Side-chain replacements in a nanobody against a Marivirga lumbricoides ATPase

The starting design was this nanobody: DVQLVESGGGLVQPGGSLRLSCAASGRTVSDYPMGWFRQAPGKAREFVVAINSEGFTLDAVSLEGRFTISRDNAKNTVYLQINSLRPEDTAVYYCASTGGPRAYFFHRLRVYAYWGQGTLVTVSS

Its target was an ATPase from Marivirga lumbricoides: MVAIEQINYIKSPSSKIYKTLTTQEGLSNIWTPKLKVKPEIGFVNEFDFDEGYLTKMKVQELRGNKWVLWECIDSDPEWVETKVSFELSENENVTTIVLKHFDWKEMTGFYRWCNYNWAMFLWRLKKYCEK

Here is the predicted structure of the unmutated complex.
Amino acid sequence: MVAIEQINYIKSPSSKIYKTLTTQEGLSNIWTPKLKVKPEIGFVNEFDFDEGYLTKMKVQELRGNKWVLWECIDSDPEWVETKVSFELSENENVTTIVLKHFDWKEMTGFYRWCNYNWAMFLWRLKKYCEK
Amino acid sequence: DVQLVESGGGLVQPGGSLRLSCAASGRTVSDYPMGWFRQAPGKAREFVVAINSEGFTLDAVSLEGRFTISRDNAKNTVYLQINSLRPEDTAVYYCASTGGPRAYFFHRLRVYAYWGQGTLVTVSS
């Protein structure tokens, strides 16, 4: 099992970052405009990418302003059963975020493409939250 | 209208190499993901390798890196280099282009809207 791991430093309160990562308004501005999201343990978030791939992420864990964990239950075969986590740690006016996309079976070309895209996801999150 | 024309197929011996070409019209090959797929007799069409507008490439892991995509933007042409050919590489090879420029899952057949007619590669001793 392998993991994608990304770190970023965002000049924004962890509450704003957490809200962005857990709401339709937030995620629609940084990932895909076609989605269904609720911050409820057990809810199945749905993300529709323009290519007809509906990605379903079950909300496994939430700790307000600190932690989000999703499990992919339907998507591209390489994503199914993987997990995505966001860990937030605020110090002064900066929040550190650690993103992990873990439980990949192997490091494929698609894995490397997702590694790039998760970095871009965090860049968009940073820009959105710092404005 | 978008047209894709493959060429370069033929009969080759195991262990040999072959380069396929895909000439595109109606679309700039650097603006959209371009991919190579193949279909062996009696089998489903399968992903081989693709390149997106940013130059990122994806290849099928099962093909062990023997297949390489490249493009020549001046000729508006995409290439497939096939090395260390094996009998199981015998198939019709298709060039394809996605419906939209930002296809995220450009390794998957469902995102491709434009297809060439294919070129046959036969590997036999």

Residues are numbered sequentially along each chain, not by an antibody scheme. The nanobody's CDR3 loop lay across an aromatic patch of the target (Phe49, Tyr53, Trp79, Phe110 and Trp113) and reached the acidic Asp76 and Glu78. CDR2 rested against the target helix bearing Gly109, Trp113 and Tyr116. Nothing was measured; all structures and binding effects were computed.

1. The first mutant changed binder phenylalanine 105 to tyrosine and phenylalanine 106 to methionine. Phe105 had touched target Phe49, Tyr53, Asp76 and Phe110, and Phe106 had touched Trp113. The mutant was predicted to bind far less tightly than the starting design, which remained the incumbent. It could not be placed reliably, perhaps because both phenyl rings had fitted closely.

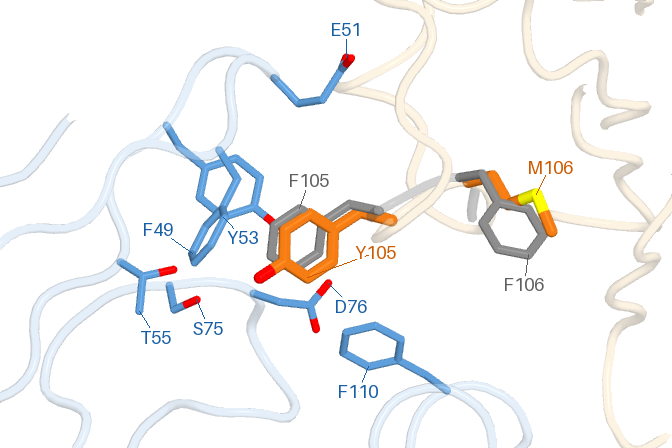
Phenylalanine 105 to tyrosine and phenylalanine 106 to methionine, old side chains gray and new orange, with target Phe49, Tyr53 and Phe110 in blue. Here and below, any dashes link polar atoms that lie close in one sampled model; a bond that most other predictions lack is treated as absent in the text.

2. Binder alanine 103 went to aspartate, phenylalanine 105 to leucine and arginine 108 to tryptophan. Ala103 had lacked lasting contacts, Phe105 had occupied the aromatic patch, and Arg108 had formed salt bridges with target Asp76 and Glu78. Expected binding was much weaker than the incumbent's. No dependable pose emerged; losing the charge pairing was a plausible contributor.

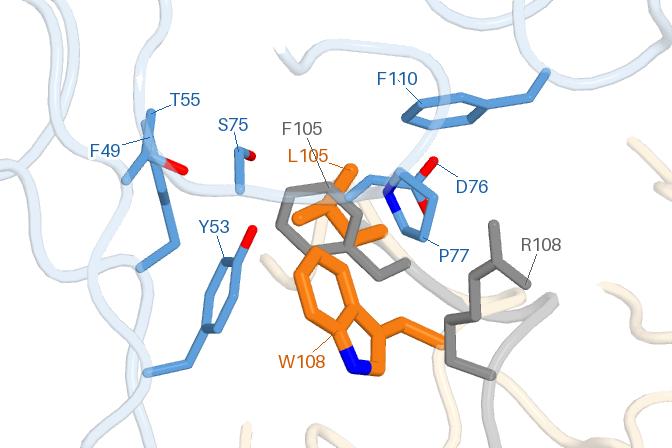
Phenylalanine 105 to leucine and arginine 108 to tryptophan, with target Phe49, Tyr53 and Asp76.

3. Binder tyrosine 104 went to tryptophan, phenylalanine 105 to glycine and arginine 108 to leucine. Tyr104 had lain against target Trp79, Phe110, Trp113 and Asn117. Predicted recognition deteriorated sharply, leaving no clear binding mode. Added bulk, a missing ring and a lost charge could each have mattered.

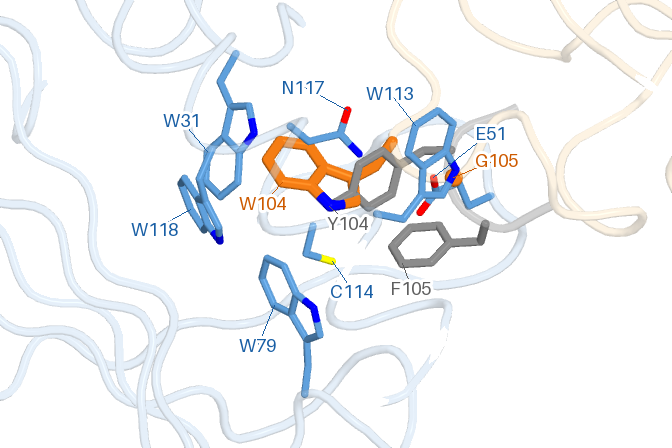
Tyrosine 104 to tryptophan and phenylalanine 105 to glycine, with target Trp79, Trp113 and Asn117.

4. This mutant changed binder asparagine 52 to aspartate, phenylalanine 106 to serine and valine 111 to proline. Asn52 had grazed target Trp113, Phe106 had pressed against it, and Val111 had lacked a regular partner. The replacements appeared to impair modelled binding severely. Placement was uncertain; serine may have uncovered Trp113, or proline distorted the loop.

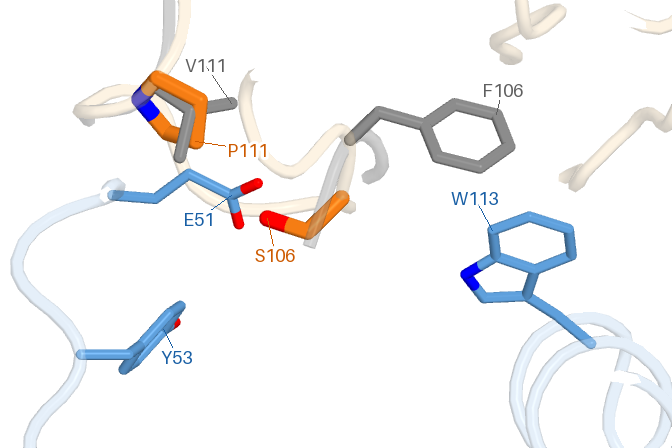
Phenylalanine 106 to serine and valine 111 to proline, overlaid on the earlier pose, with target Glu51, Tyr53 and Trp113.

5. Binder asparagine 52 went to tyrosine, arginine 108 to tyrosine and valine 111 to isoleucine. Only Arg108 had been firmly engaged, with target Asp76 and Glu78. The mutant was predicted to bind much less tightly than the incumbent. No credible complex resulted, possibly because tyrosine could not supply arginine's charge.

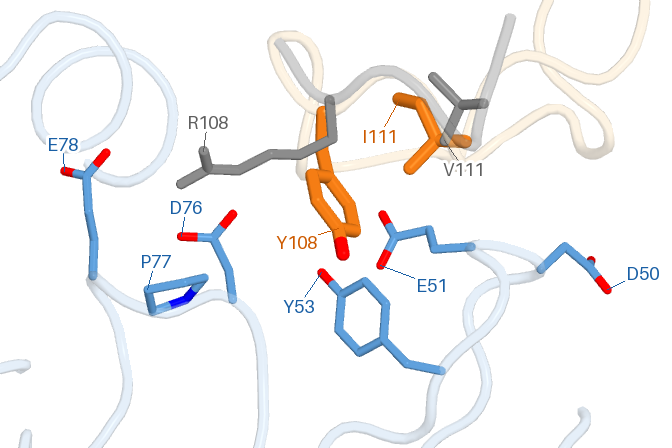
Arginine 108 to tyrosine and valine 111 to isoleucine, with target Tyr53, Asp76 and Glu78.

6. Binder tyrosine 104 went to phenylalanine and arginine 110 to lysine. Tyr104 had sat among target Trp79, Phe110 and Trp113, and Arg110 against Tyr53. Expected binding was stronger, and this mutant became the incumbent. Phe104 kept the tyrosine's contacts, adding target Phe49, Cys114 and a backbone hydrogen bond to Asp50. Binder Lys110 still met target Tyr53, and binder Val111 reached Asp50. Shedding the hydroxyl probably suited the largely nonpolar pocket, although neither replacement was tested alone.

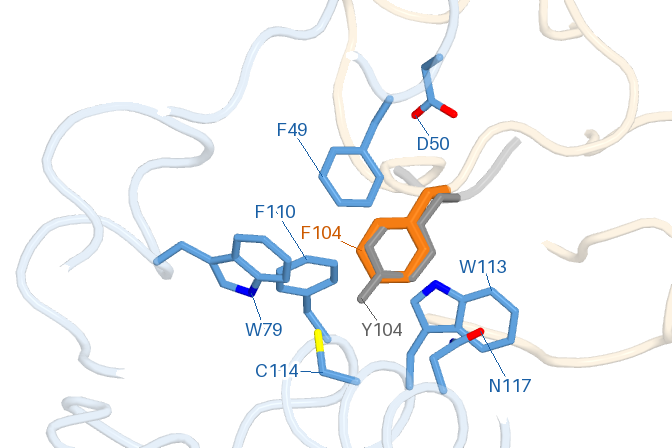
Tyrosine 104 to phenylalanine, with target Phe49, Trp79, Phe110, Trp113 and Cys114.

7. The next mutant changed binder phenylalanine 104 to lysine and histidine 107 to aspartate. Phe104 had filled that pocket, and His107 had hydrogen-bonded to target Asp76. Modelled recognition deteriorated greatly, with no trustworthy pose. Burying a charge and setting one acid beside another were both likely costs.

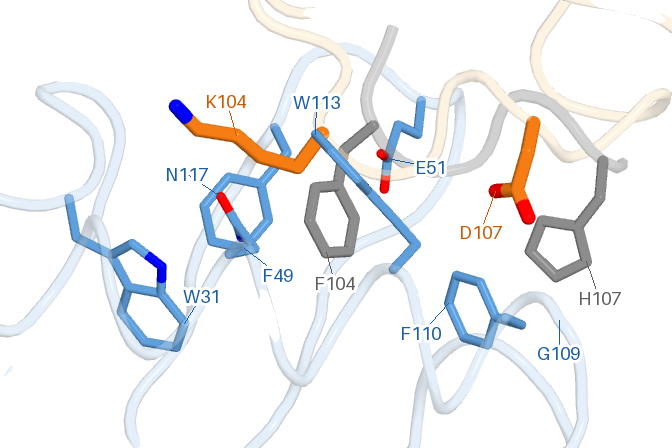
Phenylalanine 104 to lysine and histidine 107 to aspartate, with target Phe49, Phe110 and Trp113.

8. Binder alanine 103 went to serine, histidine 107 to asparagine and arginine 108 to leucine. On the target, the alanine had brushed Asp50, the histidine had met Asp76 and Phe110, and the arginine Tyr53, Asp76 and Glu78. The combination appeared to impair predicted binding heavily. Its position was unresolved, perhaps through loss of the pairing around Asp76.

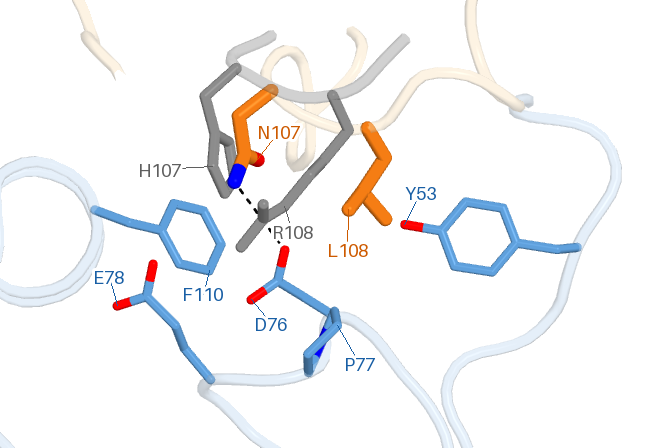
Arginine 108 to leucine and histidine 107 to asparagine, with target Asp76, Glu78 and Phe110.

9. Binder phenylalanines 56 and 104 each went to isoleucine, and phenylalanine 105 to tyrosine. Phe56 had leaned on target Trp113, while the others had shared Phe49 and Phe110. The mutant was predicted to bind far less tightly than the incumbent. It found no convincing pose; branched isoleucines may have substituted poorly for flat rings.

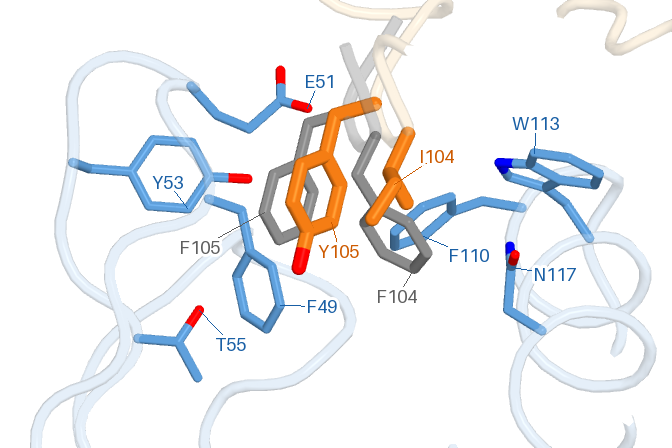
Phenylalanine 105 to tyrosine and phenylalanine 104 to isoleucine, with target Phe49, Tyr53 and Trp113.

10. Binder phenylalanine 56 went to isoleucine, alanine 103 to phenylalanine and phenylalanine 105 to tryptophan. They had lain by target Trp113, Asp50 and the aromatic patch, respectively. Expected binding was much weaker than the incumbent's. New contacts could not be assigned, but the larger side chains may have crowded CDR3.

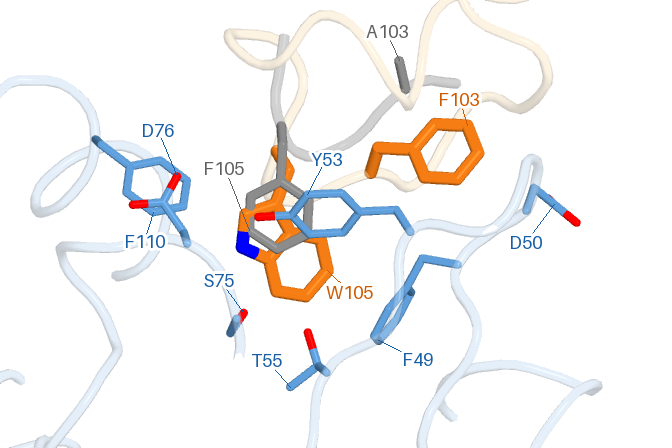
Phenylalanine 105 to tryptophan and alanine 103 to phenylalanine, with target Phe49, Asp50 and Tyr53.

11. This mutant changed binder serine 53 to tryptophan, glycine 100 to arginine and leucine 109 to glutamate. None had touched the target consistently. Predicted recognition improved, making this the incumbent. Trp53 met target Trp113, Arg100 lay against target Asp50, and Glu109 remained unengaged. Binder Phe56 gained target Arg112, while binder Val111 left Asp50. The wider interface probably helped, though no single replacement could be credited.

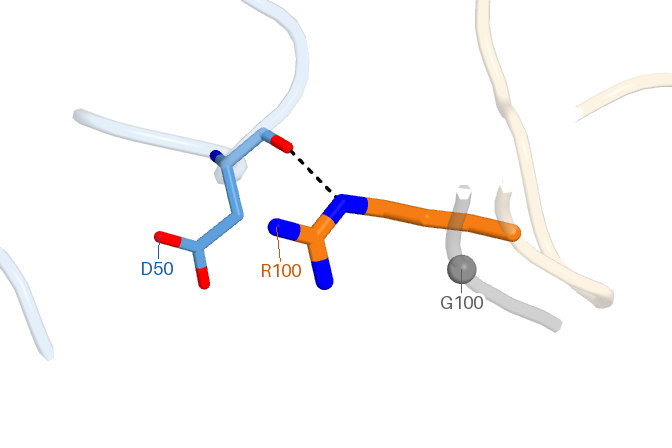
Glycine 100 to arginine, with target Asp50.

12. Binder asparagine 52 went to aspartate, glycine 55 to aspartate and alanine 103 to serine. Asn52 had skimmed target Trp113; the others had lacked stable partners. The replacements appeared to improve modelled binding, and all were carried forward. Asp52 settled against Trp113, Ser103 hydrogen-bonded to target Glu51, and Asp55 stayed free. Binder Phe56, Leu58 and Phe104 regained target Tyr116, Trp113 and Phe49, respectively. The hydrogen bond may have steadied CDR3. Asp52 and Ser103 had featured in mutants 4 and 8, respectively, suggesting that their effects depended on the accompanying residues.

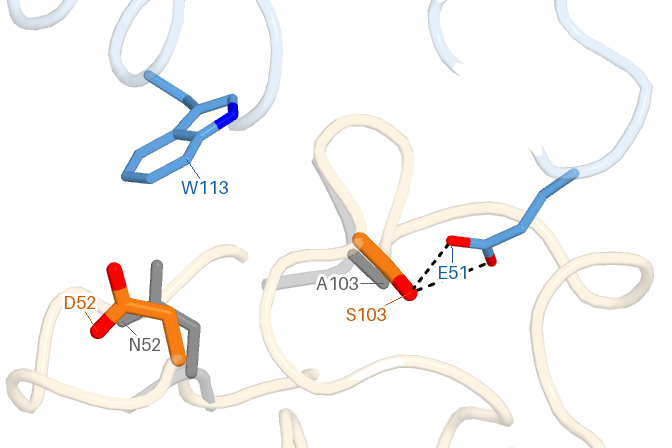
Asparagine 52 to aspartate and alanine 103 to serine, with target Glu51 and Trp113.

13. Binder arginine 100 and proline 101 each went to glycine. Arg100 had by then formed salt bridges with target Asp50 and Glu51; Pro101 had made no lasting contact. The mutant was predicted to bind far less tightly than the incumbent. The pose shifted, and both glycines made backbone hydrogen bonds to Asp50. Binder Trp53, Leu58 and Val61 lost contacts, and binder Arg102 approached the like-charged target Arg124. Lost charge pairing and a looser loop were plausible causes.

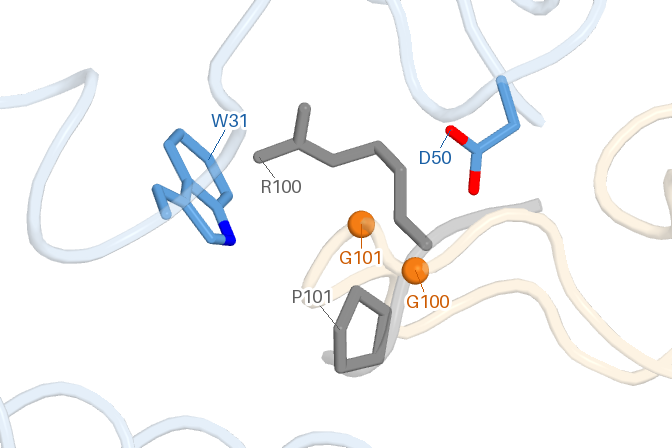
Arginine 100 and proline 101 to glycine, the old binder overlaid on the new pose, with target Trp31 and Asp50.

14. Binder tryptophan 53 went to serine, arginine 100 to glycine and glutamate 109 to arginine. The tryptophan had touched target Trp113, the arginine Asp50 and Glu51, and the glutamate nothing consistently. Expected binding was far weaker than the incumbent's. No reliable pose remained, consistent with Trp53 or Arg100 supporting the interface.

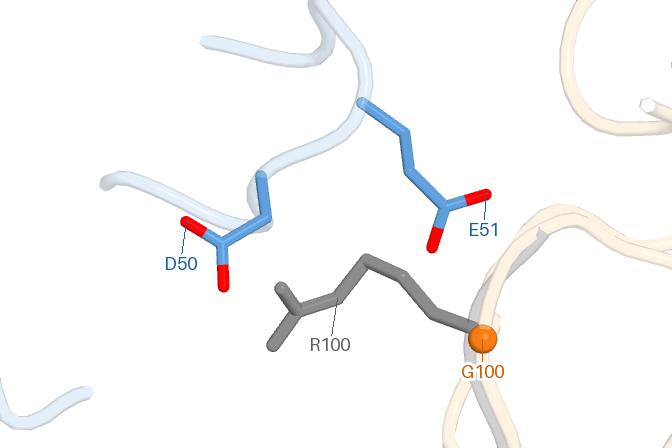
Arginine 100 to glycine, overlaid on the earlier pose, with target Asp50 and Glu51.

15. Binder leucine 58 went to asparagine and serine 103 to lysine. The leucine had covered target Gly109 and Trp113, and the serine had hydrogen-bonded to Glu51. Predicted recognition deteriorated steeply. Asn58 kept only Gly109, and Lys103 engaged target Asp50, which lost its salt bridge to binder Arg100. Reduced nonpolar packing and competition for Asp50 may have outweighed gains that included a salt bridge from binder Asp59 to target Arg112.

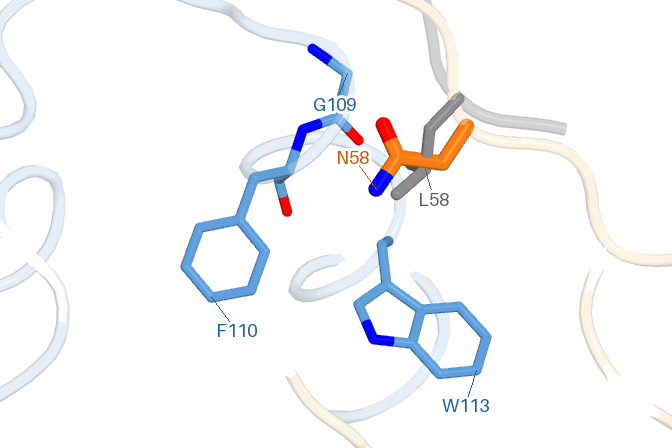
Leucine 58 to asparagine, with target Gly109, Phe110 and Trp113.

16. Binder serine 103 went to glycine, phenylalanine 104 to arginine and phenylalanine 105 to leucine. The serine had held target Glu51, and both rings had occupied the aromatic patch. The replacements appeared to impair computed binding greatly. No definite pose emerged, plausibly because the patch was offered a charge and a smaller side chain in place of rings.

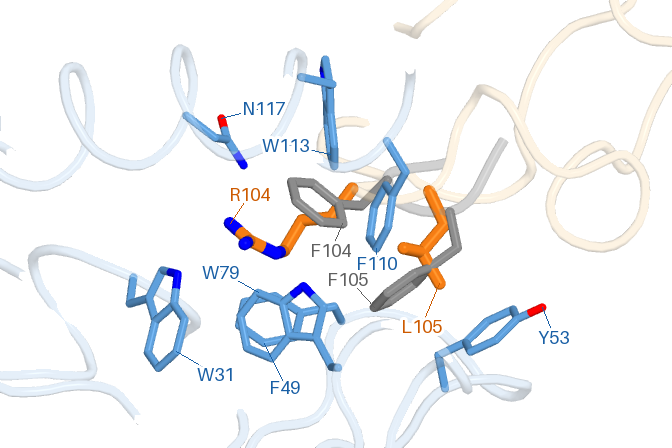
Phenylalanine 104 to arginine and phenylalanine 105 to leucine, with target Phe49, Trp79, Phe110 and Trp113.

The best design was mutant 12, predicted to bind far better than the start. It had acquired Asp52, Trp53, Asp55, Arg100, Ser103, Phe104, Glu109 and Lys110, and its interface was modelled with confidence.

Its sequence was: DVQLVESGGGLVQPGGSLRLSCAASGRTVSDYPMGWFRQAPGKAREFVVAIDWEDFTLDAVSLEGRFTISRDNAKNTVYLQINSLRPEDTAVYYCASTGRPRSFFFHREKVYAYWGQGTLVTVSS

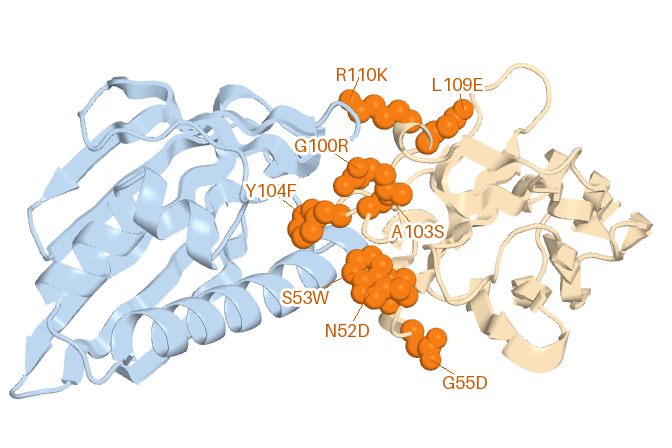
The final complex, target pale blue and binder pale orange, with side chains that differ from the start as orange spheres.

The predictions favored an aromatic core with a polar rim. Binder Phe104 and Phe105 filled the target's aromatic patch, while binder Asp52, Trp53, Phe56, Leu58 and Phe106 surrounded target Trp113. At the rim they favored positive charges and hydrogen-bond donors: binder Arg100 facing target Asp50 and Glu51, Ser103 facing Glu51, His107 facing Asp76, and Arg108 facing Asp76 and Glu78. Because replacements always came in groups, each preference remained an inference. The things to avoid were charged, aliphatic or bulkier residues at binder position 104, departures from phenylalanine at 56, 105 or 106, a polar residue at 58, and loss of His107 or either rim arginine.